# Shaping a nanobody against a DUF924 protein

The target is a DUF924 domain-containing protein from Rhodospirillales.

Target sequence, possibly a single domain: MGVVTAAEVLAFWFGELTPGDWFSGGADIDARIRDRLADSYHAAAEGVLDAWADTSDGALALLILLDQVPRNLFRGDALAFATDARAQELATRAVARAQDLEQPVDRRLFFYLPFEHAEEIVLQDCCVALVAERIGAGQHLDYAERHREVIRRFGRFPHRNGILGRTCTAAEQEYLAQPGAGF

Starting nanobody, numbered sequentially along the chain: QLQLQESGPGLVKPSETLSLTCTVSGGSISEGGYYWGWIRQPPGKGLEWIGHINALEITDYNPSLENRVTISVDTSKNQFSLKLSSVTAADTAVYYCARRNIDDPRRPPKSYRGQGTLVTVSS

This is the structural model for those sequences.
């Protein structure tokens, strides 16, 4: 499937996929995302789709391509994180333009996930504040706070260390030993 | 439903190699998105992370053990294993195999850990 439009990204992500597919989907969902969005991801990664950021829908679609799709395409590989910095930059500008507020509450999360995925405490603080204020109390705020706590403790996500060729510290080893660790 | 079961000798002599296998049922080691790992608990002490391996066979080991530890997968048997060489009495512990998510998870997994197996290092 070639490069799609922003509207087609949104129709697929929100109309065909479910929240369970976004966060707990397996190989079948990864294959569907690859079939529909791999070419668009690569175009986004090369900067070809940057003009999409001029609108709220375009920015949302671009954030999904840069932050979410590589996690489905490159699961377990460093390439899953390759466009995170660009997604964080885009999300910063999009929030500064209030493009997140043009979206229904259930779609706003995808403007903040780039911050939730960041190994920087300032961006983690932004994520918690934005989720608290613009989405509200609940599961999404709990996850944002849990991600921030990991960055407060270690300055990074220890579960990425092997993939990124980073040596675990003693504190990270203790964390990784706990049942259910993964925030 | 995912289940993990440790197997291997409960008694190992000093200087030998401790070898354990984890058999996985109700899921596949080849499925991306997970780490398959080993942790241990020495008597009277807290849990110690040994290391883990993913479906791409990328490993990460506790630096204090890395010179002695090998974790590997056998996808044909849906098993992963631990080898810890040159053991001493300090390696006596309950050993657990476990699965954890690789991704930045938005749903914490249920604890997916085996029952544990006691390995005693003794003459």

All structures and outcomes here are model predictions, and none comes from experiment.

## The CDR1 and CDR2 contacts

The starting nanobody is the first reference, the best design so far against which each variant is built and compared. Carrying Y35D and D60Y, the binder is predicted to attach far less firmly. In the reference, Y35 in CDR1 and D60 in CDR2 hydrogen-bond to the backbone of target H159 and G162, respectively. The variant cannot be placed reliably on the target, and either change could be responsible.

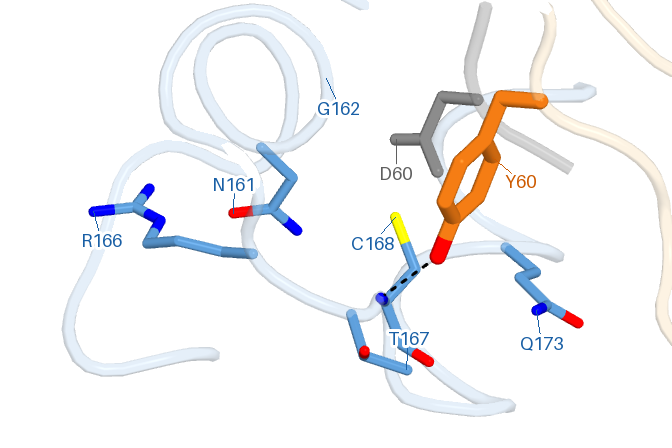
D60Y near target N161, G162 and C168, with the old side chain gray, the new one orange and target residues blue. Here and below, any dashes link polar atoms that lie close in one sampled model; only those that persist from model to model count as bonds in the text.

Given N54I in CDR2 and S111K in CDR3, the model expects greatly diminished binding. Binder N54 hydrogen-bonds to the backbone of target G76, while S111 only grazes target P179. An isoleucine side chain cannot form that bond, which may matter, but no dependable complex emerges to confirm it.

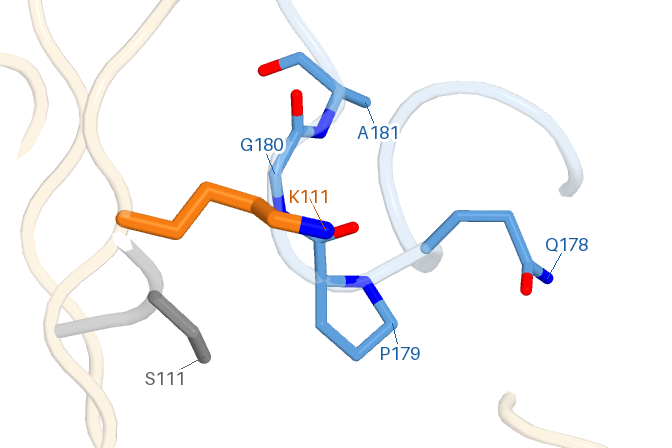
S111K, overlaid on the reference pose, near target Q178, P179 and G180.

## The CDR3 tip

With R107P in the binder, the predicted verdict is much worse binding. R107 only brushes target S24 and Y143, so its contacts do not explain why the variant lacks a settled pose. Proline may restrict the backbone shapes open to the loop.

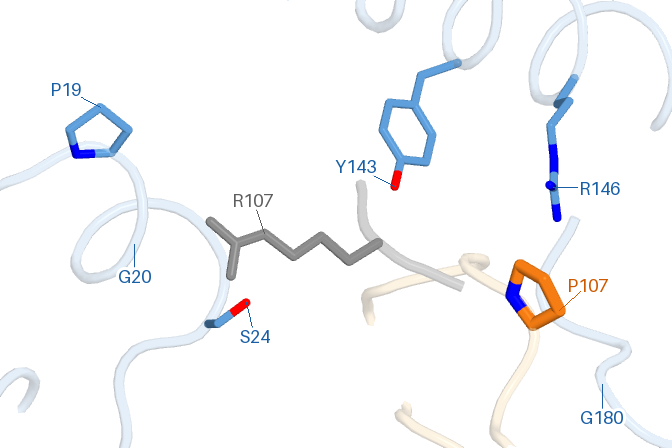
R107P, overlaid on the reference pose, near target S24 and Y143.

Carrying R106I and R107M, the binder is expected to hold far less firmly. Binder R106 lies against target F23, L109, L113 and Y143, forms a salt bridge with E116 and hydrogen-bonds to H140. The variant's placement is uncertain. Removing both arginines may leave the loop without a partner for target E116.

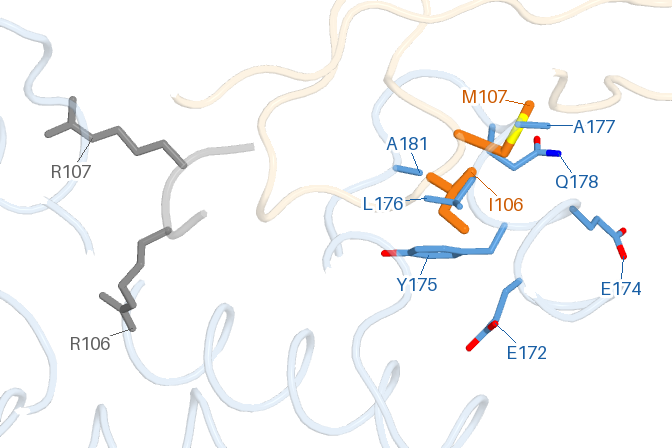
R106I and R107M, overlaid on the reference pose, with target Y175, L176 and Q178.

Given P105R, the model expects greatly improved binding. The proline rests on target F183. The longer arginine lies along target R71 and hydrogen-bonds to Q68, N72 and the backbone of W22. These bonds plausibly outweigh repulsion from nearby target R75. Binder D104 also gains a backbone hydrogen bond to target H147, although some packing elsewhere is lost. P105R is carried forward in the new reference.

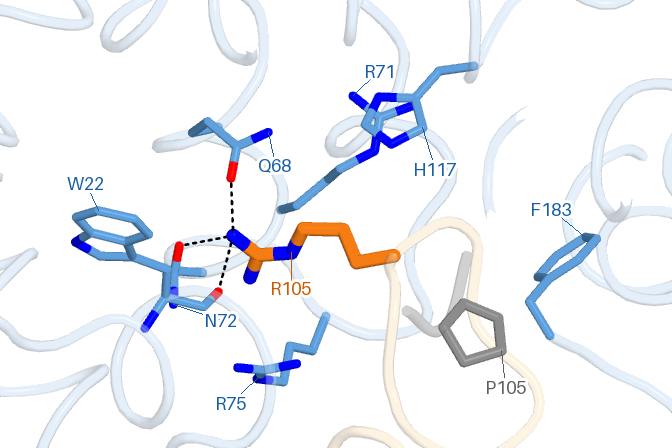
P105R among target W22, Q68, R71, N72 and R75.

## Around the target's R75 loop and H159

For N54S with R100T, the computed verdict is much worse binding. Binder N54 bonds to the backbone of target G76, and R100 in CDR3 to that of target L176 and Q178. Neither replacement keeps a stable contact, probably because both are too short.

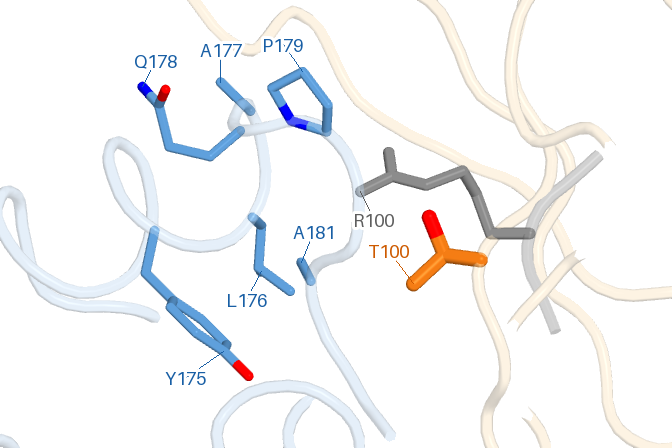
R100T near target L176, A177 and Q178.

Carrying D103N and D104S in CDR3, the binder is predicted to attach far less firmly. D103 forms a salt bridge with target R75, and D104 pairs with target R71 and R160. N103 makes only glancing contacts, while S104 turns to target F183. Removing both negative charges beside these arginines is a likely cause, though the changes cannot be separated.

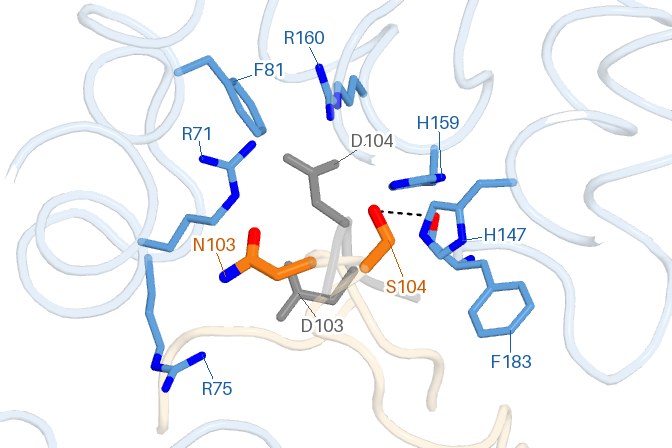
D103N and D104S among target R71, R75, R160 and F183.

Given L56F in CDR2, the model expects sharply diminished binding. Leucine sits against target D77, whereas phenylalanine sits against G76. The rigid ring may fit this loop poorly, but so small a shift hardly explains so large a loss.

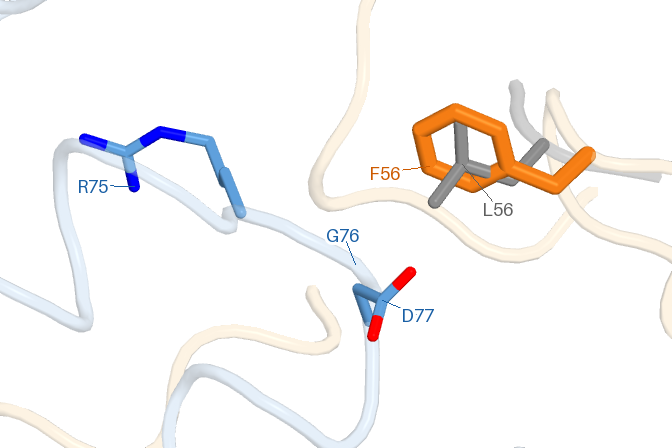
L56F beside target R75, G76 and D77.

With Y35E in CDR1 and I58L in CDR2, the predicted verdict is much worse binding. E35 loses the tyrosine's hold on target H159, and L58 no longer rests on target I163. The pose shifts, and framework W49 loses its packing against target C168, L176 and A177. This suggests that one or both original residues help orient the nanobody.

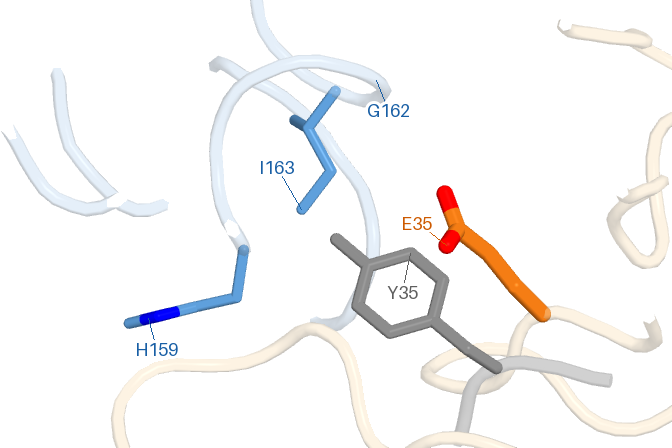
Y35E near target H159, G162 and I163.

## CDR3 against the target helices

Carrying R105Y and R106Y, the binder is expected to attach much less firmly. Y105 gives up the hydrogen bonds to target W22, Q68 and N72. Y106 still lies against target F23, H140 and Y143, but forms no salt bridge with E116. Aromatic packing apparently fails to replace the pair's polar contacts.

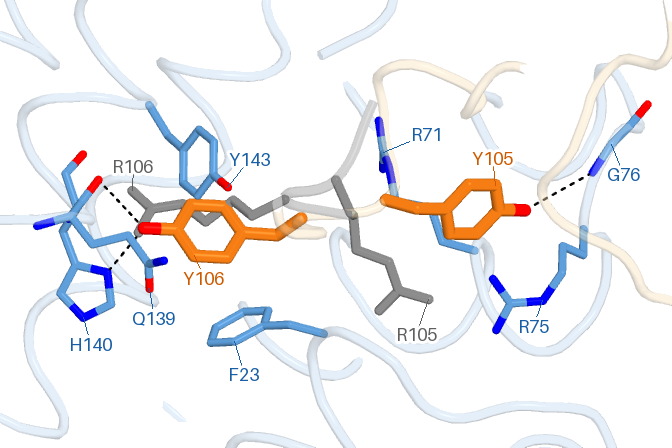
R105Y and R106Y among target F23, R71, R75, H140 and Y143.

Given D104G and R106S, the model expects greatly diminished binding. G104 keeps only a backbone hydrogen bond to target H147, and S106 scarcely reaches the target. Binder R107 takes over the bonds to target E116 and H140, which seems insufficient when both side chains are cut back.

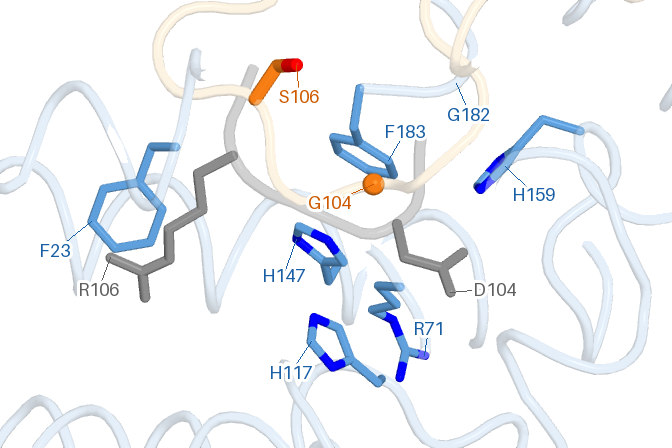
D104G and R106S with target F23, R71, H147 and F183.

For D60S with D104Q, the computed verdict is worse binding. S60 loses the hydrogen bond to target G162. Q104 hydrogen-bonds to target R160 and rests on F183, but a neutral amide cannot form aspartate's salt bridges. Either loss could contribute.

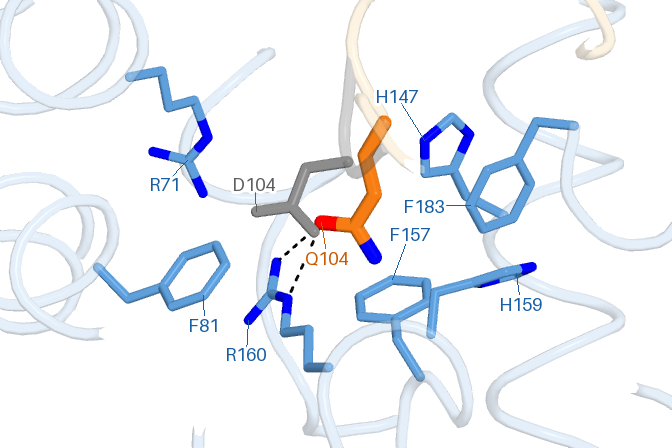
D104Q among target R71, H147, R160 and F183.

Carrying I102H, the binder is predicted to attach less firmly. Isoleucine fits against target H159 and A181, while histidine merely skims G76. The flat, more polar ring probably fills this space less well.

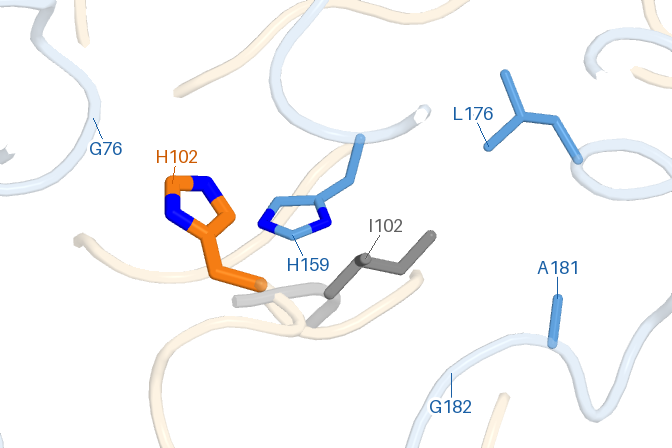
I102H near target G76, H159 and A181.

Given D104P, the model expects far weaker binding. Proline removes both the carboxylate that pairs with target R71 and R160 and the backbone amide hydrogen, so it may also disrupt backbone bonding to target H147. Without a trustworthy pose, this remains an inference.

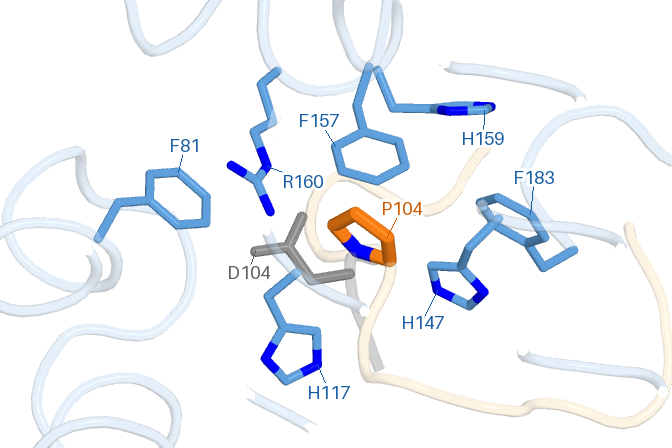
D104P with target H117, H147, H159 and R160.

## CDR1 and CDR3 together

With G32R and R106V in the binder, the predicted verdict is improved binding. G32 in CDR1 hardly meets target R75, whereas R32 lies against it and hydrogen-bonds to its backbone. V106 only grazes target F23 and Y143, giving up the salt bridge with E116, while binder R105 gains a bond to the backbone of target Q68. The new contacts may offset the loss, but neither change can be credited alone. Both join P105R in the new reference.

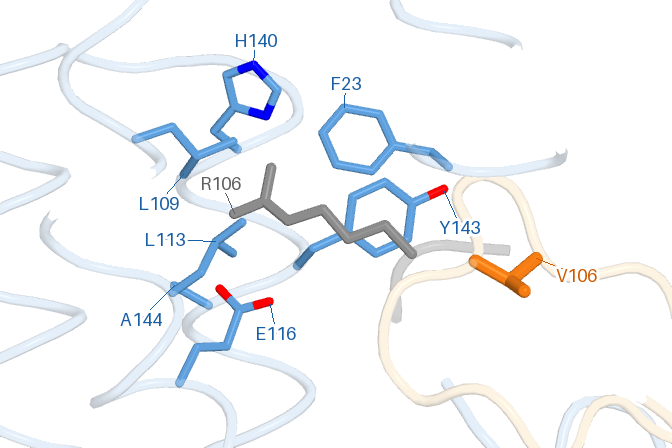
R106V among target F23, E116, H140 and Y143.

Carrying R32N and D104S, the binder is expected to attach with about equal firmness. N32 loses the hold on target R75. S104 gives up the salt bridges but hydrogen-bonds to target H147 and fits against H147 and F183, which may compensate. Neither R32 nor D104 therefore appears indispensable in this setting. The reference stays unchanged.

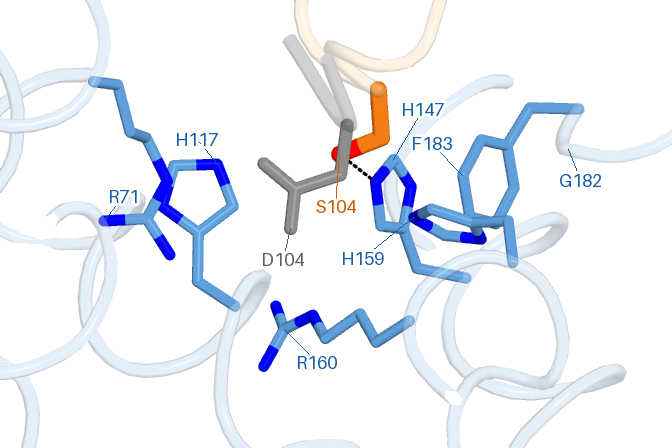
D104S among target R71, H147, R160 and F183.

Given R32D and S111L, the model expects diminished binding. Despite its complementary charge, D32 only brushes target R75. L111 gains packing on target P179, but binder I58, D104 and P109 lose theirs on target I163, H117 and Y143, respectively. Since the N32 variant also lets go of R75 without a net cost, these wider losses may matter more. Neither change is kept.

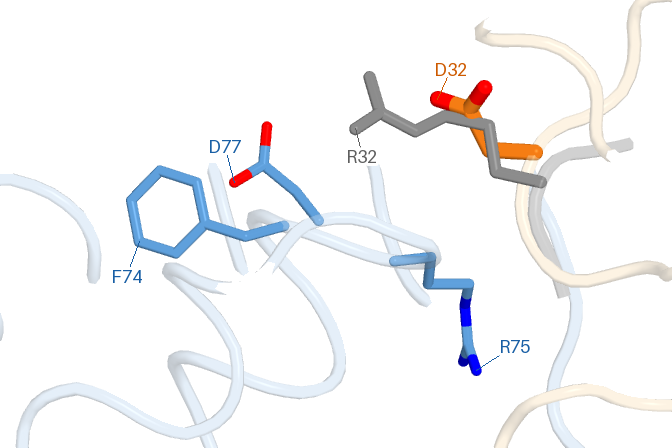
R32D beside target F74, R75 and D77.

## The whole interface

The best design overall carries G32R, P105R and R106V, and is predicted to bind far better than the starting nanobody, with a confidently modelled interface.

Final sequence: QLQLQESGPGLVKPSETLSLTCTVSGGSISERGYYWGWIRQPPGKGLEWIGHINALEITDYNPSLENRVTISVDTSKNQFSLKLSSVTAADTAVYYCARRNIDDRVRPPKSYRGQGTLVTVSS

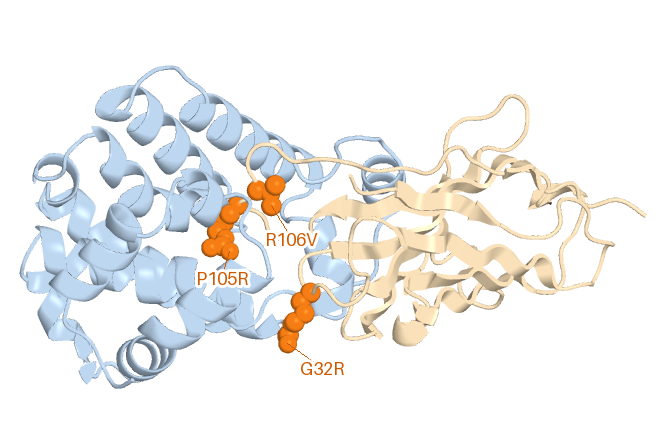
The final complex, with the target pale blue, the binder pale orange and the side chains that differ from the start as orange spheres.

The predictions most clearly favor arginine at binder position 105, where a long hydrogen-bond donor reaches target Q68 and N72. They also favor some negative charge at 103 and 104, facing target R71, R75 and R160, although serine at 104 is tolerated in a variant that keeps D103. Valine at 106 is favored together with arginine at 32. In that design, binder R107 engages target F23, E116, H140 and Y143, which suggests keeping an arginine at 106 or 107.

Around this loop, the favored design keeps aromatic Y35 on target H159, aliphatic side chains at 56, 58 and 102, and polar N54, D60 and R100 bonded to the target backbone. Framework W49 covers target C168, Q173, L176 and A177, though no variant tests it.

The predictions argue against proline at 104 or 107, phenylalanine at 56 and histidine at 102. Paired changes also caution against an acid at 35, tyrosines at 105 and 106, and removing both CDR3 aspartates at once.